Engineer: What surface does the binder cover on this bacterial 7,8-dihydroneopterin aldolase? These are the sequences.

Target: MNTLRLKNMKIFAYHGVNNYEKKFGAEFQIDLEITYDNNKSFISDKLKDVINYEEVYVDVEYCVKENKYNLIEALAEEILNFIMLKYTVVETSVVRVRKPFAPIKGIFDNIEFEIAKKRSDYE

Starting 64-residue minibinder: MSEELKELVIELIENSPFYNSRYAEKVFGDVVGDLEENKDGDFSVEDIEKLIEKYFKQLEALNQ

Predicted complex (target, then binder):
């Protein structure tokens, strides 16, 4: 079982319940972790034998930028579902969505939602 | 807090010489938070502009 991680993808987008959130936009920070079982050796050094992380990054960016959600939970689930449905070799996936500059008075590092699913959740 | 006042705050943020799209939503939350904590006070446009400048500068300093 192998793990691919795309860590802290920073994507500016317009998600939120409130008018000002939809107007100003915010930086969203995304983690994606996917596990898969590879029956082939990586010593083959062939792109076709691995999940293409460049393609995965483009897919995540597409989900974040081409949709508008009220809730970061919905955004996280959309990303997770898209990845699980497109990359059928994936056994498990974890998505974390962070909103470091959420419009909450105070000083904090981040607000994060995490969702995880496995292949059996799609059967 | 009235929607008119919130709309004024949005406009003042958008027109601020300190505007930074990375922090604009957060600055809105901080300014509105201050206004709500001091609901009995009178806030001029200039007072709100000073809050906006303060919070943009704080966020810039913390996140260089």
């Amino acid at each position: 079982m192998n793990t691919l991680r795309l860590k802290n993808m920073k994507i500016f987008a317009y998600h939120g319940v409130n008018n000002y959130e939809k107007k100003f936009g915010a930086e969203f920070q995304i983690d994606l972790e996917i596990t898969y079982d590879n029956n082939k050796s990586f010593i083959s050094d062939k792109l076709k034998d691995v999940i293409n992380y460049e393609e995965v990054y483009v897919d995540v960016e597409y989900c974040v930028k081409e949709n508008k959600y009220n809730l970061i939970e919905a955004l996280a689930e959309e990303i997770l579902n898209f990845i699980m449905l497109k990359y059928t070799v994936v056994e498990t996936s974890v998505v974390r969505v962070r909103k470091p500059f959420a419009p909450i008075k105070g000083i904090f590092d981040n607000i994060e939602f995490e969702i995880a699913k496995k292949r059996s959740d799609y059967e | 807090m009235s929607e008119e006042l919130k709309e004024l705050v949005i406009e003042l943020i958008e027109n601020s010489p300190f505007y930074n799209s990375r922090y604009a939503e957060k600055v809105f939350g901080d300014v509105v938070g201050d206004l709500e904590e001091n609901k009995d006070g009178d806030f001029s446009v200039e007072d709100i502009e000073k809050l906006i400048e303060k919070y943009f500068k704080q966020l810039e300093a913390l996140n260089q």

Analyst: It covers a helical patch of the target with Y20, E21, K23 and F24, nearby strand residues F12 and E27, and a loop running from F101 to D109. All structures and outcomes here are computed predictions, untested by experiment. Each variant is compared with the template, the best design so far.

Engineer: Take E25Q with D30Y, in binder helix 2. E25 touches target Y20, P103 and the like-charged E21, and forms a salt bridge with K99. D30 hydrogen-bonds to the target's G106 backbone.

Analyst: The pair ranks worse, and the binder has no reliable placement. Losing either polar interaction could matter, but the effects can't be separated.

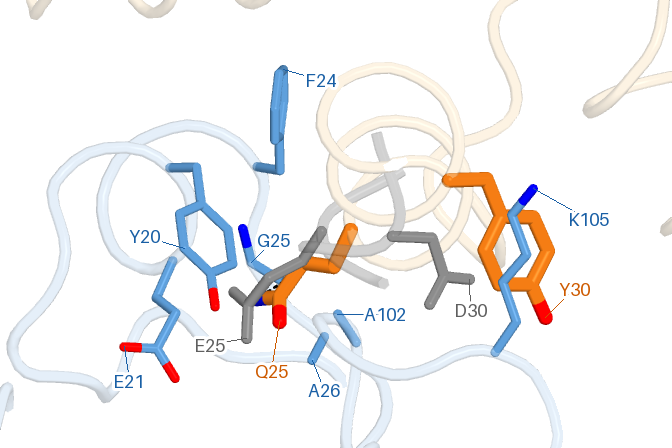
E25Q and D30Y near target Y20, E21 and K105, with old side chains gray, new ones orange and target residues blue. Dashes in these pictures mark polar contacts in a single prediction; only those that persist from model to model count as bonds in the text.

Engineer: What about I10N? In helix 1, I10 rests against target Y20, K23 and F24.

Analyst: Predicted binding is sharply reduced, and the pose becomes uncertain. A polar amide is probably a poor substitute for hydrocarbon against those aromatic rings.

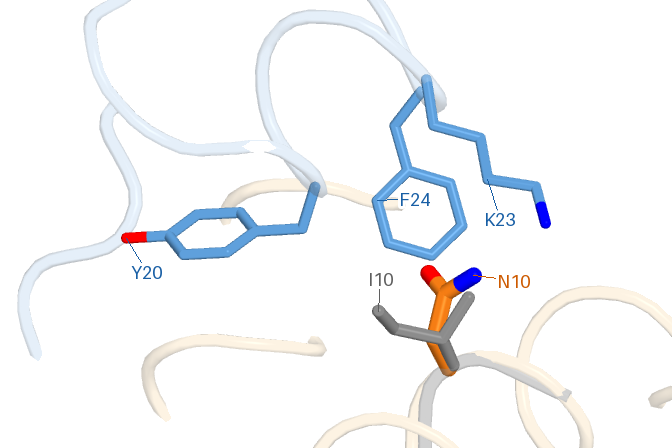
I10N, overlaid on the template's pose, with target Y20, K23 and F24.

Engineer: And F28V with N63H? F28, in helix 2, meets target Y20 and F24, while N63, in helix 3, meets target F101.

Analyst: Together they are expected to help, so this becomes the template. Both new residues keep the same partners, and binder R22 no longer sits near the like-charged target K10. Valine may fit more easily, or histidine may suit the F101 ring, but neither is tested alone.

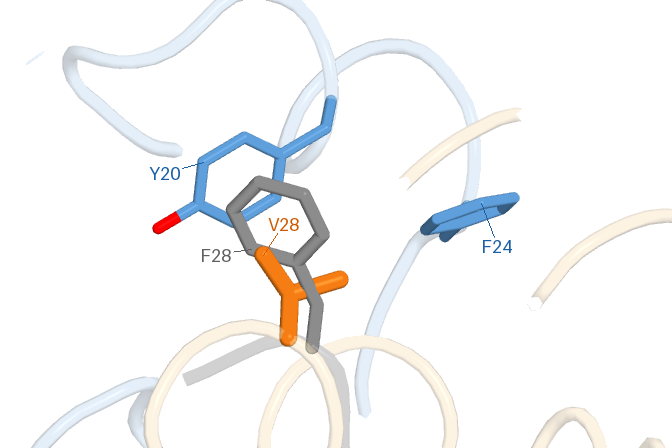
F28V beside target Y20 and F24.

Engineer: How does E14W fare? E14, in helix 1, forms a salt bridge with target K23 and touches F24.

Analyst: It is predicted to destabilize the complex severely, leaving no dependable pose. Tryptophan adds bulk and removes the charge that pairs with the lysine, and either could be responsible.

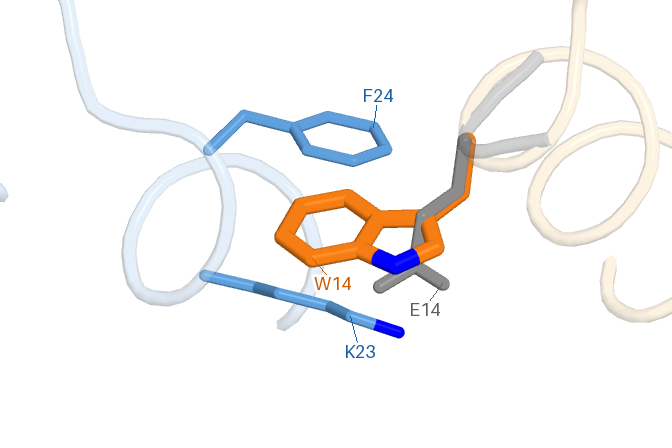
E14W, overlaid on the template's pose, with target K23 and F24.

Engineer: Consider V28I with G29E, both in helix 2. V28 lies against target Y20 and F24, and G29 just grazes target P103, I104 and K105.

Analyst: That variant ranks far worse, and its docking is unclear. Both mutations add volume, so crowding is plausible at either site.

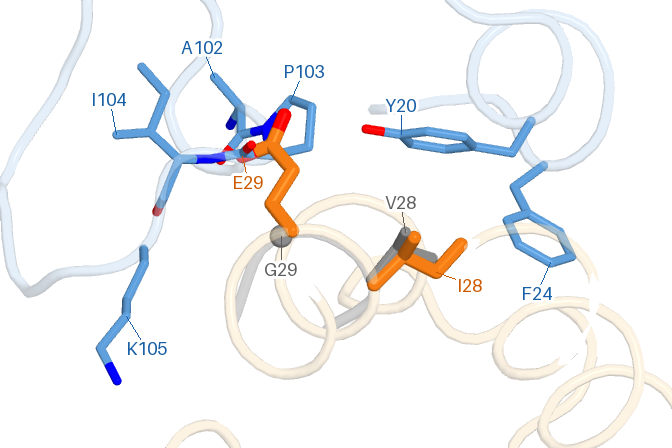
V28I and G29E, overlaid on the template's pose, with target Y20, F24 and P103 to K105.

Engineer: Suppose I10F is paired with G29I. In the template, I10 contacts target Y20 and F24, and G29 skims the target loop.

Analyst: This is expected to hurt badly, and no clear binding mode emerges. Both replacements are hydrophobic, which suggests a problem of size or shape, without showing where.

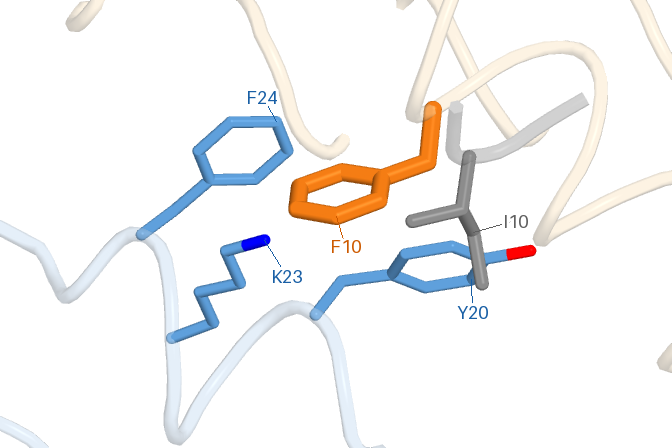
I10F next to target Y20, K23 and F24.

Engineer: What does V28D do to the valine's contact with target Y20 and F24?

Analyst: Predicted binding is greatly reduced, with no trustworthy pose. Aspartate is similar in size, so the likely cost is burying a charge against aromatic rings.

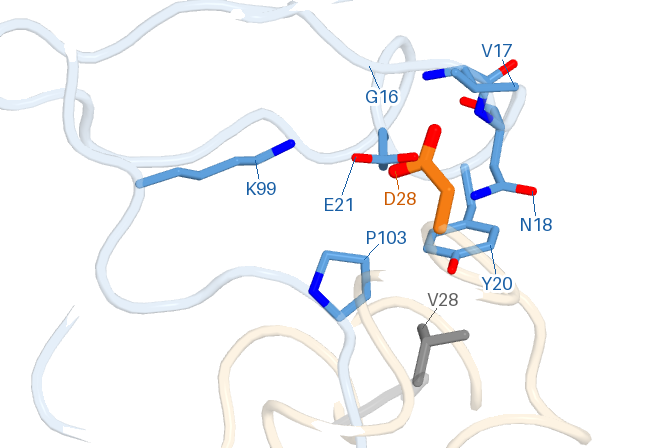
V28D, overlaid on the template's pose, with target Y20, E21, K99 and P103.

Engineer: How about Y23F with L62R? Y23, in the binder's loop, leans on target F101. L62, in helix 3, has no consistent target contact.

Analyst: They are predicted to stabilize the complex, and both enter the template. F23 stays on F101, R62 brushes target I107, and binder E25 leaves target P103. The hydroxyl of Y23 seems dispensable, though the gain could come from either mutation.

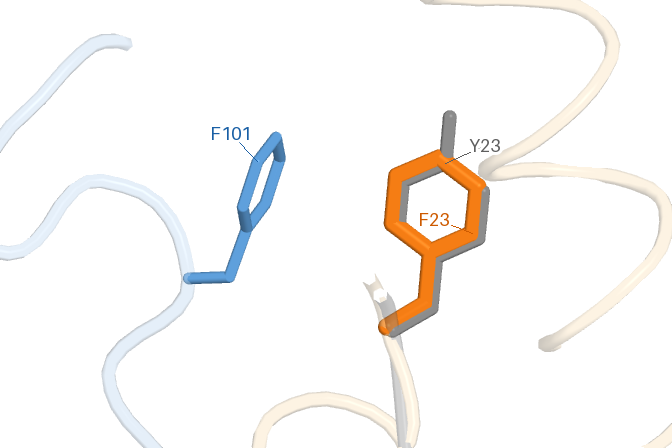
Y23F against target F101.

Engineer: And G29Y alone, where the glycine lightly touches target P103 through K105?

Analyst: It ranks much worse, and the binder finds no settled position. Every replacement of G29 now belongs to a poor variant, and this one isolates the site. The target loop probably passes too close to admit a large side chain.

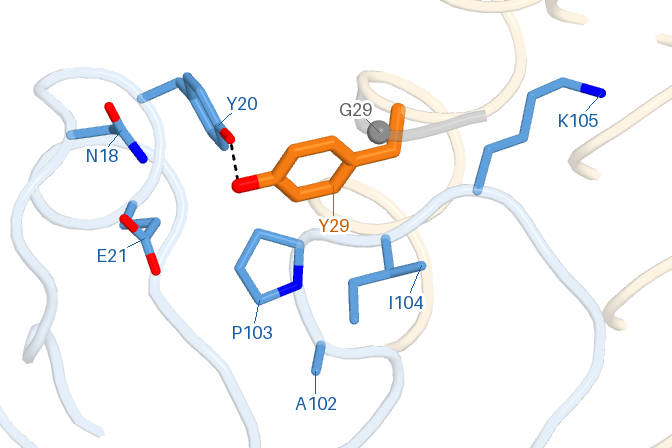
G29Y among target Y20, E21 and A102 to K105.

Engineer: What happens with I13V and E14R in helix 1? Both original residues touch target F24, and E14 pairs with target K23.

Analyst: Predicted binding is strongly reduced, and the pose is in doubt. Arginine would put a positive charge beside the lysine, consistent with E14W in suggesting that the acid matters. The shorter valine may contribute too.

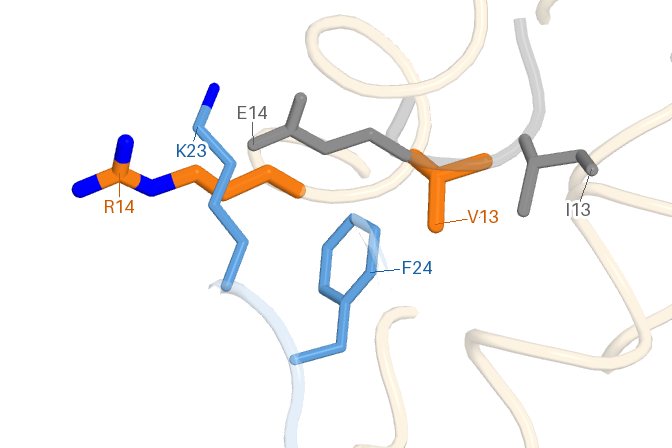
I13V and E14R by target K23 and F24.

Engineer: Take A24D. This helix 2 alanine sits against target F24.

Analyst: The mutation is expected to hurt considerably, and the complex has no convincing arrangement. A larger, charged group probably fits poorly so close to the ring.

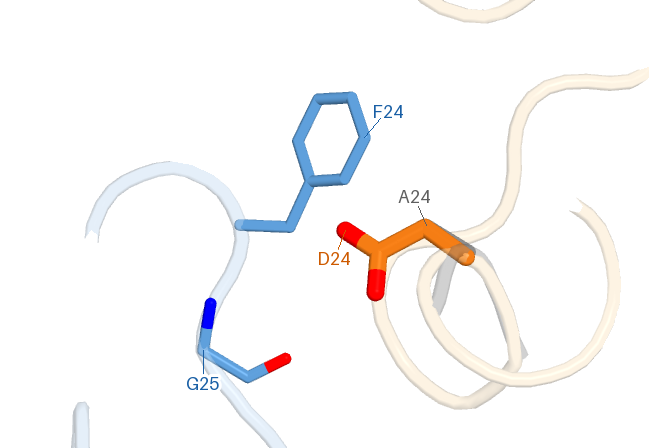
A24D, overlaid on the template's pose, with target F24 and G25.

Engineer: What of I10L with A24L? Both positions contact target F24, and I10 also reaches Y20.

Analyst: This ranks far worse, with an unresolved pose. Leucine may overfill position 24 or have the wrong branching for position 10. Staying hydrophobic is apparently not enough here.

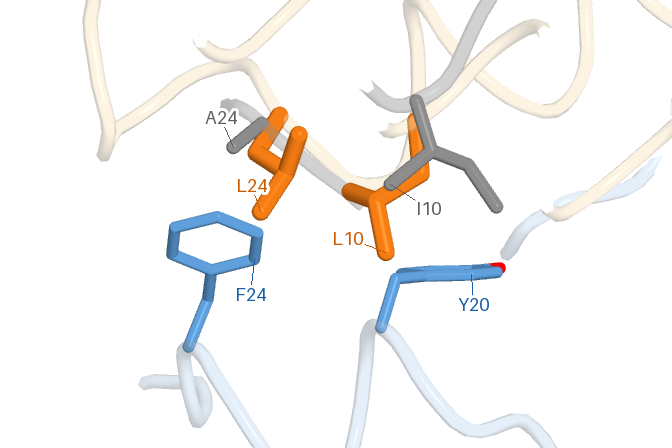
I10L and A24L beside target Y20 and F24.

Engineer: And S21L with R62W? S21, in the binder's loop, touches target F12, and R62 only brushes target I107.

Analyst: Predicted binding is reduced. L21 still meets F12, but W62 makes no lasting contact. Binder I13 leaves target F24, binder E25 shifts from target G25 toward Y20 and P103, and a backbone hydrogen bond between binder K26 and target F101 disappears. The binder seems to reseat, through either mutation.

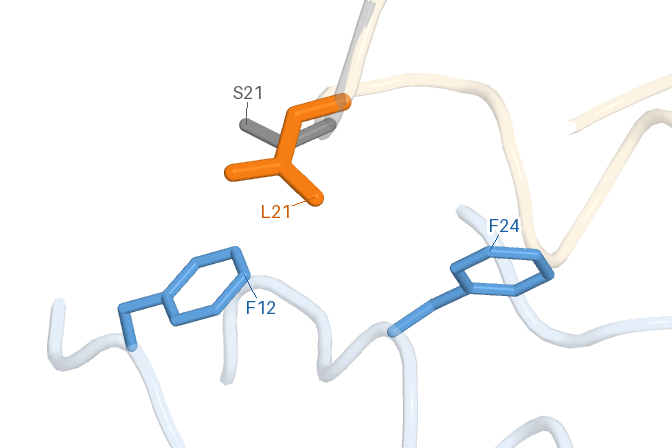
S21L near target F12 and F24.

Engineer: How do R22M and R62G fare? R22, in the binder's loop, lies on target F101, and R62 has its light contact with target I107.

Analyst: They are predicted to destabilize the complex greatly, and no firm pose remains. Both remove positive charge near the acidic target E27 and D109, and glycine may loosen helix 3. The cause remains ambiguous.

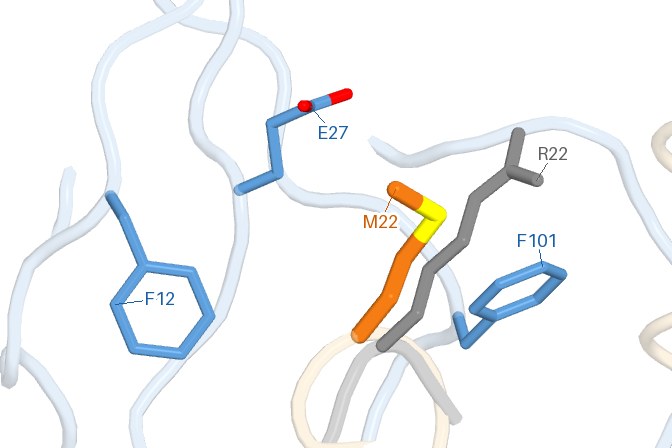
R22M with target F12, E27 and F101.

Engineer: What about F23W, where the phenylalanine rests on target F101?

Analyst: It ranks worse. W23 keeps that contact, but binder E25 again moves toward target Y20 and P103, and binder K26 loses its backbone bond to F101. The larger ring may nudge its neighbors out of place.

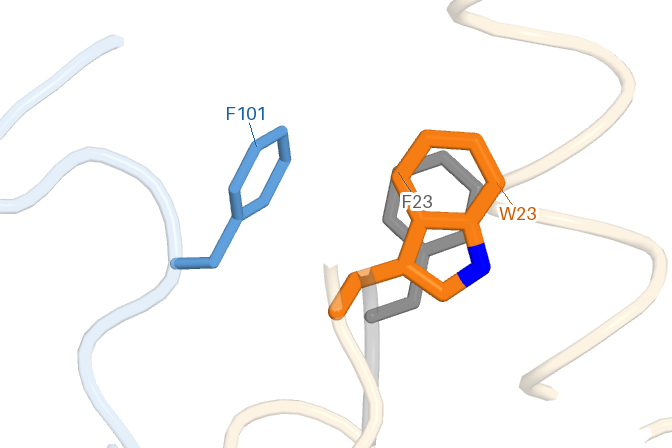
F23W against target F101.

Engineer: Consider E25Y. In the template, E25 touches target E21, G25 and A26 and pairs with target K99.

Analyst: That is expected to hurt a great deal, leaving the placement uncertain. Tyrosine is probably too bulky for a position so close to the target's backbone.

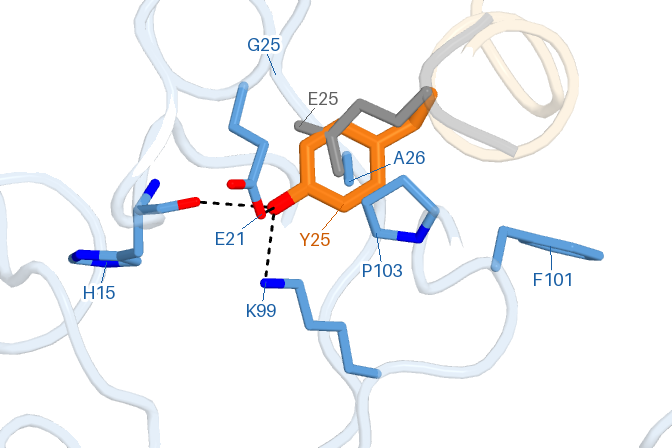
E25Y among target E21, G25, A26, K99 and P103.

Engineer: And K6L? This helix 1 lysine has no steady contact with the target.

Analyst: Predicted binding is improved, and L6 joins the template. It makes no steady target contact either, so the interface doesn't explain the gain. An effect on the binder's own fold is possible.

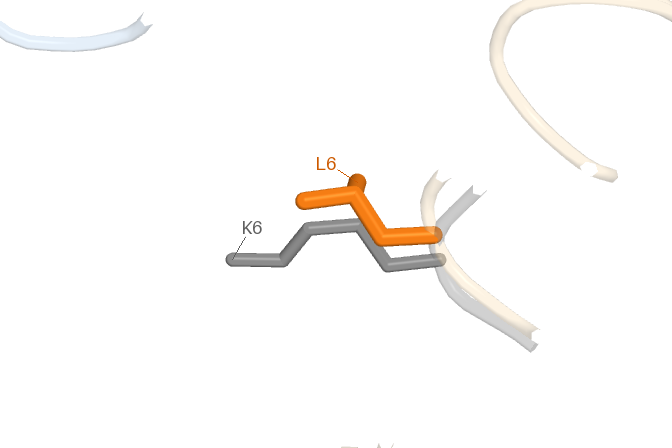
K6L, with no target residue close enough to draw.

Engineer: What follows from Y19R with R22Q, in the binder's loop? Y19 lies against target F24, and R22 against target F101.

Analyst: The variant ranks far worse. R19 hardly reaches F24, though Q22 stays on F101. Binder S21 loses target F12, binder E25 shifts toward target Y20 and P103, and binder K26 loses its backbone bond to F101. Weaker aromatic packing may be to blame, but so may the loss of R22.

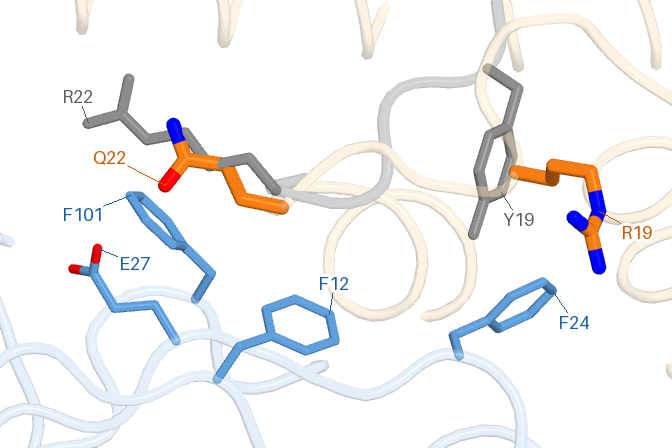
Y19R and R22Q with target F12, F24, E27 and F101.

Engineer: How about E25A? The glutamate has its salt bridge to target K99 and lies beside target E21, G25 and A26.

Analyst: It is expected to help, and becomes the template. A25 nestles against target Y20 and binder I10 regains target K23, although binder K26 loses its backbone bond to target F101. Neither that bond nor the K99 salt bridge appears essential. Alanine removes an acid near E21, but so do glutamine and tyrosine, whose variants rank worse, so small size is probably what distinguishes it.

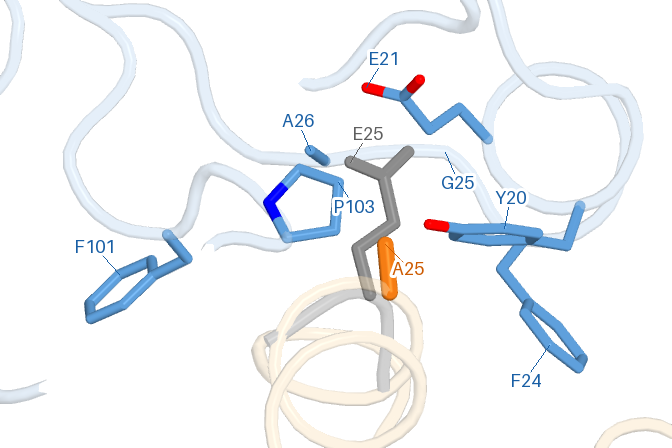
E25A near target Y20, E21, G25 and A26.

Engineer: Which design is best overall?

Analyst: The one carrying K6L, Y23F, E25A, F28V, L62R and N63H. It ranks far better than the start, with a confidently predicted interface.

Final sequence: MSEELLELVIELIENSPFYNSRFAAKVVGDVVGDLEENKDGDFSVEDIEKLIEKYFKQLEARHQ

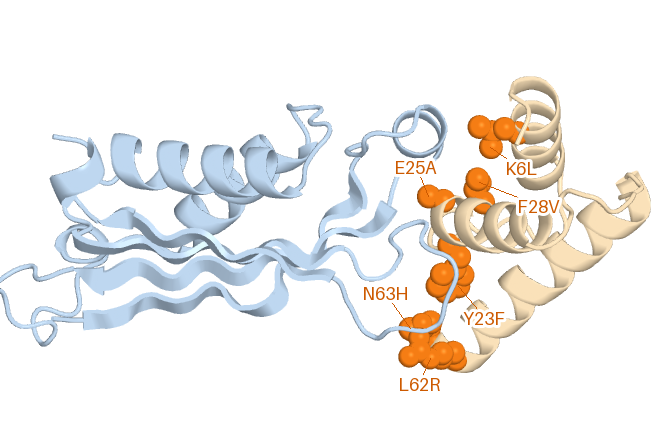
The final complex, with the target pale blue, the binder pale orange and side chains that differ from the start as orange spheres.

Engineer: So what does this target want from a binder?

Analyst: The predictions favor closely fitted nonpolar side chains around target Y20 and F24: binder I10, I13, A24, A25 and V28, with the ring of Y19. They also favor an acid at binder position 14, facing target K23.

Target F101 is covered by binder R22, F23, K26 and H63, with phenylalanine preferred to tryptophan at 23. Along the target loop, binder K26 hydrogen-bonds to the backbone of I104 and G106, D30 does so with G106, and D34 pairs with K105. In the final model, binder R62 lies on target I107, bonds to the F108 backbone and pairs with D109. Most of these loop contacts are never tested individually. Away from the interface, leucine is favored over lysine at binder position 6.

On the binder, the predictions argue against a polar residue at 10, acids at 24 and 28, losing the acid at 14, and bulky side chains at 25 or in place of G29.